Shaping a nanobody against SepF

A phenylalanine on a helix, beside a strand of small and oily side chains, marks this site on the cell division protein SepF from a Candidatus Aenigmatarchaeota archaeon. All structures and binding outcomes here are computed predictions, not measurements.

The target sequence: MGIFDVFKGKKSSEDSVEFPEEEKTKERMHIRIESIGGLGDVERVASYVKQGNIILIKVKDLQKNDVGLFQTCLQKMKRLTTQFNWDMVALPEGYVLVTPSFARIERPEE

The starting nanobody: DVQLVESGGGLVQPGGSLRLSCAASESGYFDSMMAWYRQGPGEQRELVAVIYSDGQGSYADSVKGRFTISRDNAKNMVYLLMSNLRPEDTAVYYCNRILDEPWGQGTQVTVSS

Co-folded model of the target and the binder:
Amino acid sequence: MGIFDVFKGKKSSEDSVEFPEEEKTKERMHIRIESIGGLGDVERVASYVKQGNIILIKVKDLQKNDVGLFQTCLQKMKRLTTQFNWDMVALPEGYVLVTPSFARIERPEE
Amino acid sequence: DVQLVESGGGLVQPGGSLRLSCAASESGYFDSMMAWYRQGPGEQRELVAVIYSDGQGSYADSVKGRFTISRDNAKNMVYLLMSNLRPEDTAVYYCNRILDEPWGQGTQVTVSS
């Protein structure tokens, strides 16, 4: 008389149940490194920020090649930042950082 | 609040030179790309020159070879050396960080024969 006699209802061929690891309920946030060469690239970068990505934009080549277009691209980015409540800062070395509305950039002023 | 003070403007004859200065009230303000802009009568503000933290500068085509942007991080200063000035360089000149607002009062440069 073993402990196995208690119940015999159904047998499952899946008796080796692995506990499913809980699916991560949080997607990993992405930081993307992008370059812009014109207004079309601004729209592409904006779509990434709308998706919740943090974008580090290399602007040095655009700035060196066409300072006027650089200004136009940054003005468009600034309008989008205001419209969608993003954050944006120019960094040393020819970078611009853009963050979605759930992230703020702490400025390094002292 | 950070205040930017532009200075060094004035009346100059064509072919002359001026050196503009930009001072910030807080240290560390110049860790970003700094720039000089200008706004002529009835015109929109135009980006003229940009300087990186490493001292490298870029220029609008209209001023290449005539203007030099520089910085002195120890003094928290940015400069614009303007040479071979032309009447079309007449404007109010402003400094600012790229993407920053508000603007200072600017400094008037008038090039007139």

Numbering runs sequentially along each chain and follows no antibody scheme. At the outset, the binder's third binding loop, CDR3, lies against target Phe70, Leu74, Met88, Ala90 and Val96. CDR2 faces target Lys60, Gln63, Lys64 and Glu93, while CDR1 reaches target Gly94 and the framework meets the helix. This design is our first lead.

Q: What does valine in place of Ile98 do in CDR3?

A: Predicted affinity is about the same, so isoleucine stays. The shorter valine still touches target Ala90 but no longer reaches Phe70, and binder Arg97 loses its salt bridge to target Glu109. Neither lost contact seems essential.

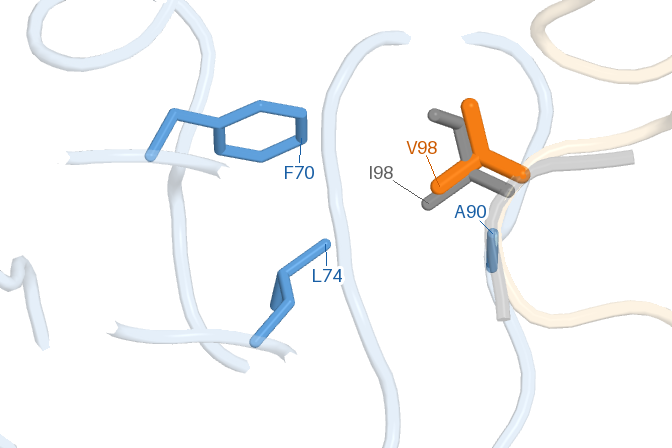
Valine in place of Ile98 near target Phe70, Leu74 and Ala90, with the old side chain gray, the new one orange and target residues blue. Each close-up shows one of several predicted models, with close polar atoms joined by dashes; the text counts only contacts that most of the models share.

Q: And next door, asparagine in place of Leu99?

A: This is expected to reduce affinity sharply. Leucine nestles among target Leu74, Met88, Ala90 and Val96, whereas the variant cannot be placed reliably. A polar amide probably suits this oily patch poorly.

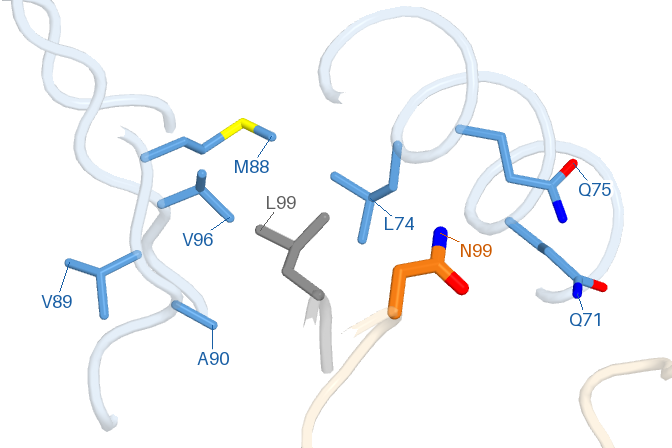
Asparagine in place of Leu99, overlaid on the earlier design's pose, near target Leu74, Met88, Ala90 and Val96.

Q: What about arginine in place of Phe30 in CDR1, with serine in place of Gln56 in CDR2?

A: Predicted affinity is higher, and this variant becomes the current lead. Position 30 has no lasting target contact before or after, serine gives up glutamine's hydrogen bond to target Lys64, and binder Arg97 loses its salt bridge. The contacts do not explain the gain, and neither mutation can be credited alone.

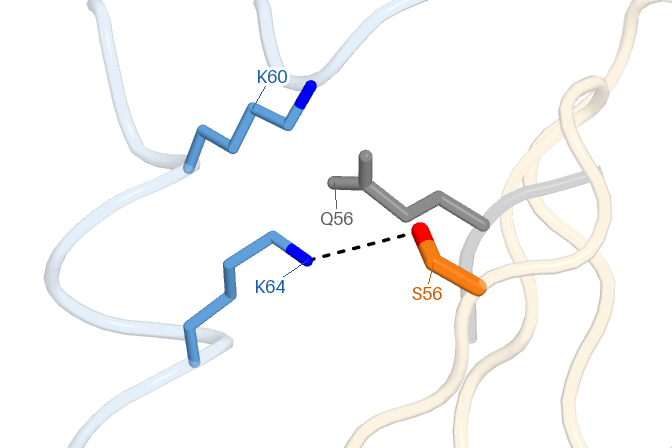
Serine in place of Gln56, near target Lys60 and Lys64.

Q: Suppose we have tyrosine in place of Asp31 in CDR1 and asparagine in place of Ser58 in CDR2?

A: The pair is expected to reduce affinity and is dropped. Position 31 only grazes target Pro92 either way. Where serine brushes the helix, asparagine hydrogen bonds to the backbone of target Gln63 and rests against Lys64 and Val67. Elsewhere, binder Ile98 leaves target Phe70, and target Glu110 pairs with binder Arg97 but nears the like-charged binder Glu26.

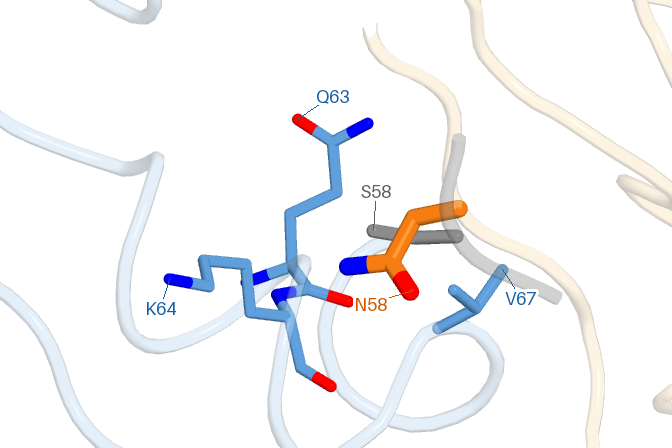
Asparagine in place of Ser58, beside target Gln63, Lys64 and Val67.

Q: How does tyrosine in place of Asp31 fare alone?

A: Predicted affinity hardly moves, and the current lead stands. Both side chains merely skim target Pro92. The preceding loss therefore seems to involve binder Asn58, alone or with the tyrosine.

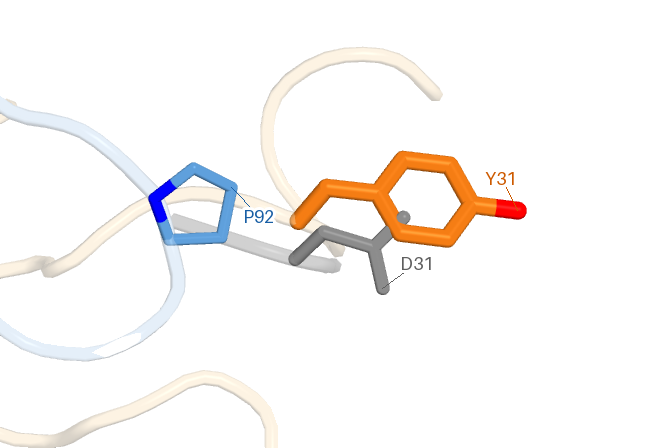
Tyrosine in place of Asp31, near target Pro92.

Q: What follows from glycine in place of Leu99?

A: Predicted affinity is far lower, and no trustworthy arrangement of the complex emerges. Glycine has no side chain to offer target Leu74, Met88, Val89, Ala90 and Val96, and may also loosen the loop.

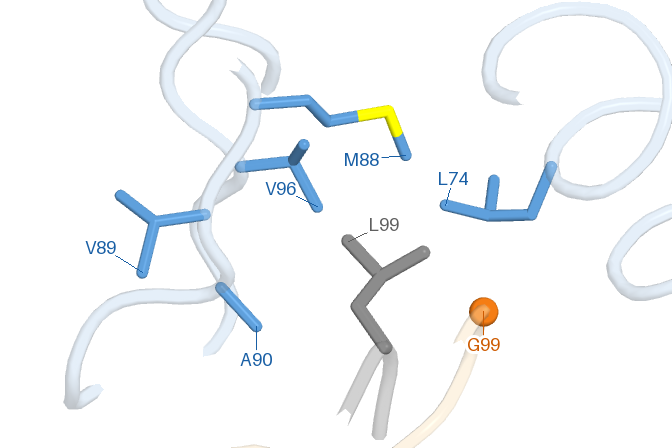
Glycine in place of Leu99, with target Leu74, Met88, Val89, Ala90 and Val96.

Q: In CDR2, what about aspartate in place of Tyr52?

A: This is expected to enhance affinity greatly, and the mutation joins the current lead. Tyrosine lies against target Lys60, Gln63 and Lys64, hydrogen bonding to Gln63. Aspartate instead forms a salt bridge with Lys60, and binder Asp54 gains one too. Charge pairing could help, as could removing a bulky ring from a polar surface.

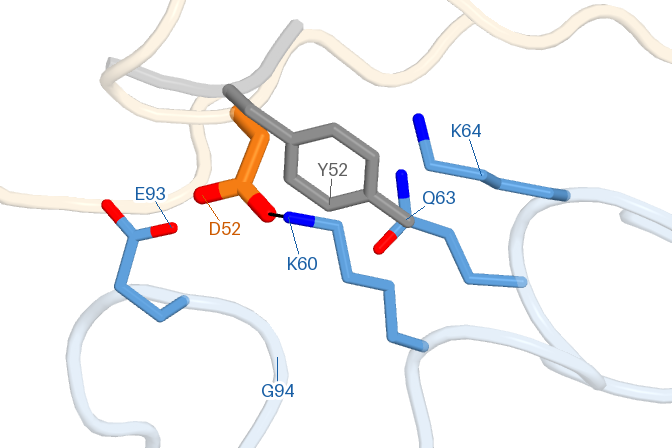
Aspartate in place of Tyr52, among target Lys60, Gln63, Lys64, Glu93 and Gly94.

Q: How about phenylalanine in place of Met33 in CDR1, plus aspartate in place of Ser58?

A: Predicted affinity is lower, so neither is kept. Phenylalanine adds target Gln63 to methionine's contact with Gly94, while aspartate adds a hydrogen bond to Gln63 and contact with Lys64. Binder Leu99 gains a backbone hydrogen bond to target Lys78, but binder Asp54, Ser56 and Ile98 lose their links to target Lys60, Lys64 and Phe70, respectively. Either mutation could be responsible.

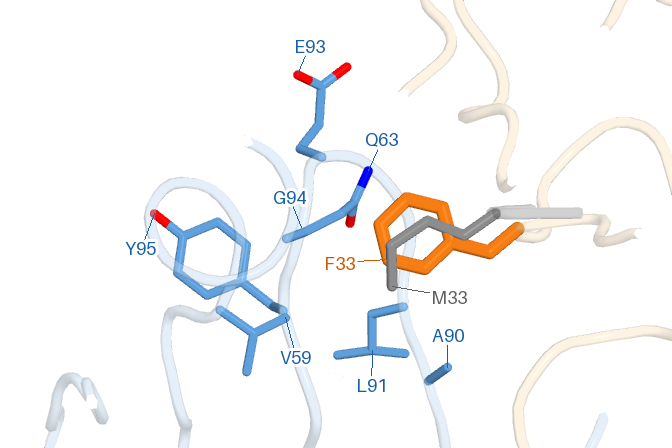
Phenylalanine in place of Met33, near target Gln63, Ala90 and Gly94.

Q: What happens with leucine in place of Glu26 in CDR1 and glutamate in place of Asp52?

A: Expected affinity is essentially unchanged, and the current lead remains. Leucine loses a faint contact with target Glu110. The longer glutamate trades the salt bridge to target Lys60 for a hydrogen bond to Gln63, while binder Asp54 and Ile98 let go of target Lys60 and Phe70.

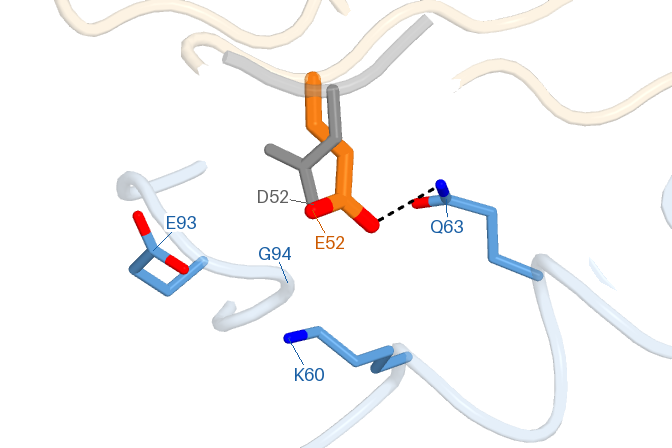
Glutamate in place of Asp52, near target Lys60, Gln63, Glu93 and Gly94.

Q: Back in CDR3, what does tyrosine in place of Leu99 do?

A: It is expected to reduce affinity severely. Tyrosine keeps target Leu74 but exchanges Met88, Ala90 and Val96 for Gln71 and Gln75, hydrogen bonding to the Gln71 backbone. Binder Ile98 also loses target Ala90. The ring appears too large or polar for leucine's seat.

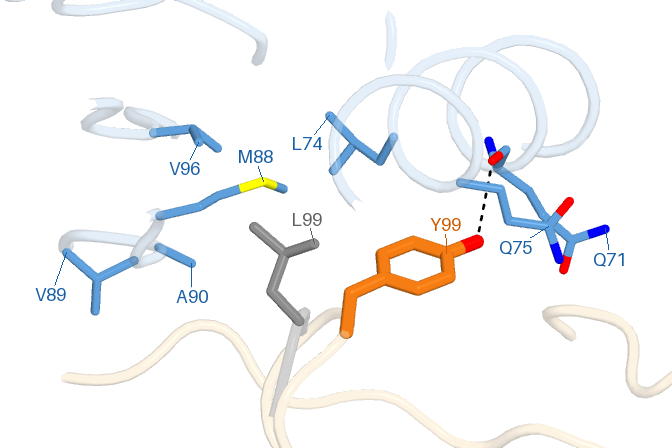
Tyrosine in place of Leu99, with target Gln71, Leu74, Gln75, Met88 and Ala90.

Q: And histidine in place of Leu99?

A: Again, predicted affinity is far lower. Histidine touches target Lys78 and Met88, abandoning Leu74, Ala90 and Val96. A flat, polar ring apparently cannot stand in for a branched hydrocarbon, so leucine stays.

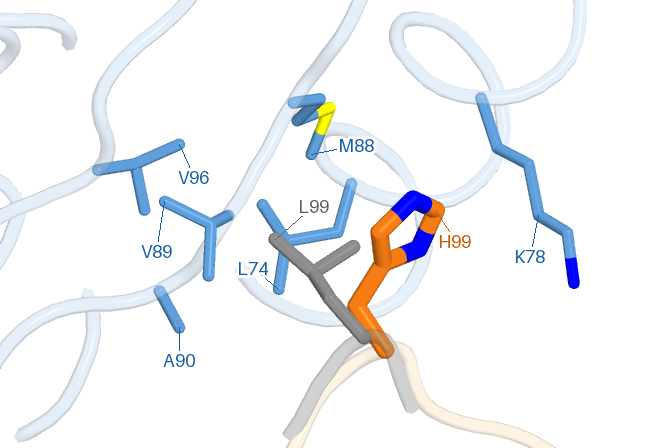
Histidine in place of Leu99, with target Leu74, Lys78, Met88, Ala90 and Val96.

Q: What comes of isoleucine in place of Asp54 in CDR2?

A: Predicted affinity falls, and aspartate is retained. Isoleucine finds no stable partner, and the salt bridges from binder positions 52 and 54 to target Lys60 both vanish. A hydrophobic side chain plausibly fits this charged neighborhood badly.

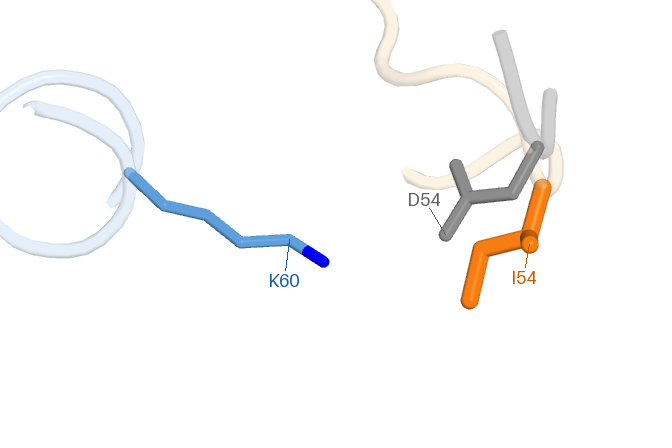
Isoleucine in place of Asp54, near target Lys60.

Q: What if glycine in place of Asp31 accompanies tyrosine in place of Asp52?

A: This variant is expected to reduce affinity greatly and is discarded. Position 31 still just grazes target Pro92. Tyrosine returns to target Lys60 and Gln63, and both salt bridges to Lys60 disappear. The earlier single mutation at 52 makes tyrosine the likely cause, though glycine is untested alone.

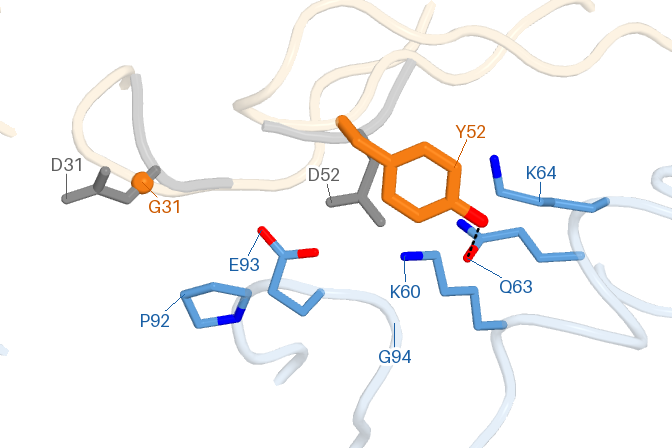
Tyrosine in place of Asp52 and glycine in place of Asp31, near target Lys60, Gln63 and Pro92.

Q: How does glutamine in place of Asp52 compare?

A: Predicted affinity holds level, and aspartate stays. Neutral glutamine swaps the salt bridge for a hydrogen bond to target Gln63, and binder Ser58 gains one there too. Negative charge at 52 thus seems dispensable, and avoiding tyrosine's bulk may matter more.

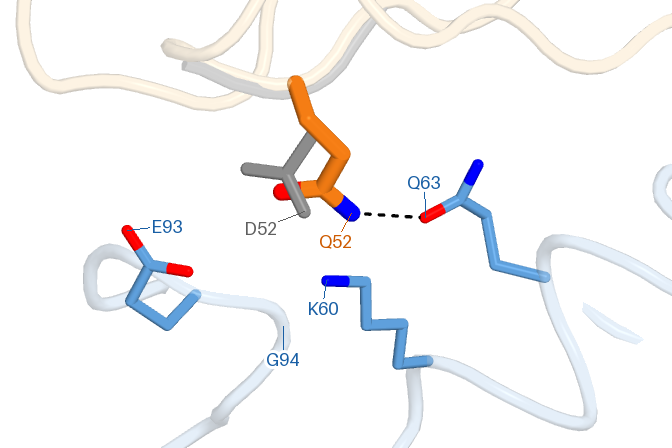
Glutamine in place of Asp52, near target Lys60, Gln63, Glu93 and Gly94.

Q: What about arginine in place of Ser58?

A: No clear change in affinity is predicted, so it is not adopted. Arginine extends serine's contact with target Gln63 to Lys64, while binder Val50 leaves Gln63 and both salt bridges to target Lys60 break. Losing those bridges may therefore not fully explain the isoleucine result at 54.

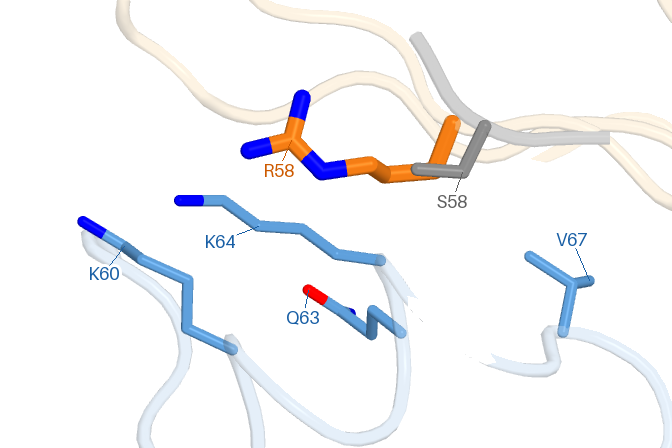
Arginine in place of Ser58, beside target Lys60, Gln63, Lys64 and Val67.

Q: And asparagine in place of Ser58, by itself?

A: It is expected to enhance affinity and enters the current lead. Asparagine touches target Lys64 as well as Gln63, binder Met33 gains target Ala90, and binder Ser56 loses a hydrogen bond to target Lys64. Arginine reaches the same two residues without benefit, so the compact amide may simply fit better. Its earlier showing, alongside binder Tyr31 and Tyr52, suggests that context matters.

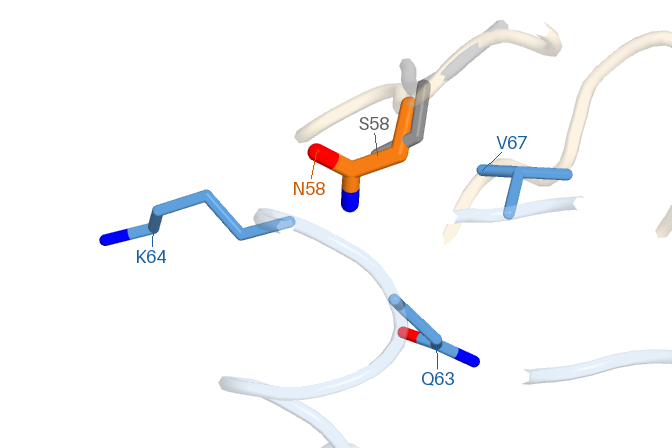
Asparagine in place of Ser58, beside target Gln63, Lys64 and Val67.

Q: What do glutamate in place of Asp52 and arginine in place of Tyr59 do together in CDR2?

A: Predicted affinity is much lower, and both are rejected. In the current lead, binder Asp52 hydrogen bonds to the backbone of target Glu93 and Gly94, whereas glutamate turns to Lys60 and Gln63. Position 59 hardly meets target Val67 either way. Binder Met33 shifts from target Ala90 and Gly94 to Phe70, and binder Arg45 loses its backbone hydrogen bond to target Gln71, although binder Asn58 gains two to the helix backbone. Glutamate is tolerated in an earlier setting, but here the two effects cannot be separated.

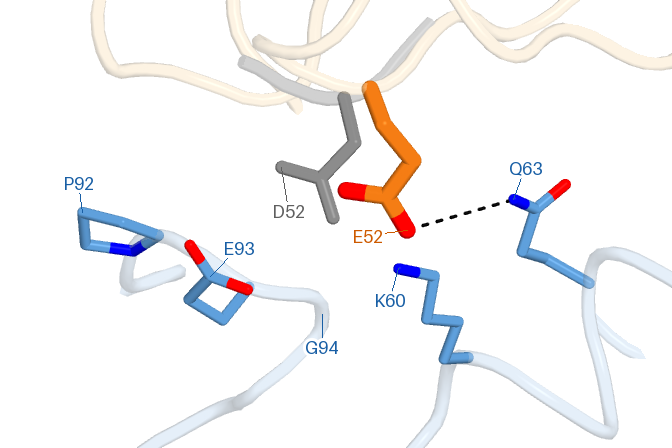
Glutamate in place of Asp52, among target Lys60, Gln63, Pro92, Glu93 and Gly94.

The best design overall carries Arg30, Asp52, Ser56 and Asn58, and its predicted affinity is far higher than that of the starting nanobody.

Its sequence: DVQLVESGGGLVQPGGSLRLSCAASESGYRDSMMAWYRQGPGEQRELVAVIDSDGSGNYADSVKGRFTISRDNAKNMVYLLMSNLRPEDTAVYYCNRILDEPWGQGTQVTVSS

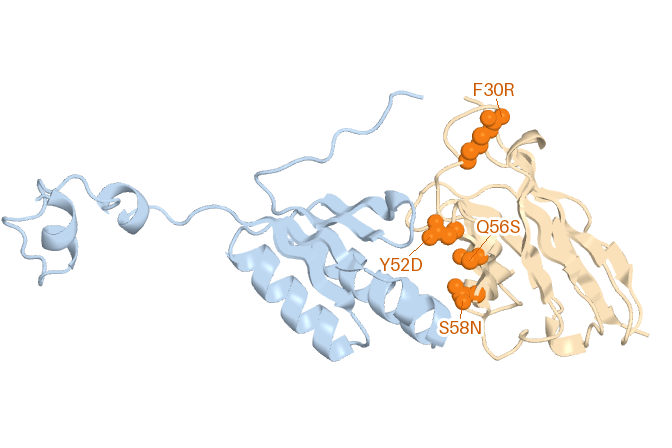
The whole final complex, with the target pale blue, the binder pale orange and side chains that differ from the start as orange spheres.

So what does SepF want from a binder? The predictions favor leucine at binder position 99, against target Leu74, Met88, Ala90 and Val96, with isoleucine or valine at 98. In the modelled interface, binder Met33, Leu47 and Val50 add packing, while Ser53 and the backbone at 45 and 47 add hydrogen bonds, though none of these is tested alone.

In CDR2, the predictions favor modest polar side chains: aspartate or glutamine at 52, aspartate at 54 near target Lys60, and asparagine at 58 when 52 is aspartate. They argue against tyrosine at 52, isoleucine at 54, glutamate at 52 combined with arginine at 59, and glycine, a polar amide or a polar ring at 99.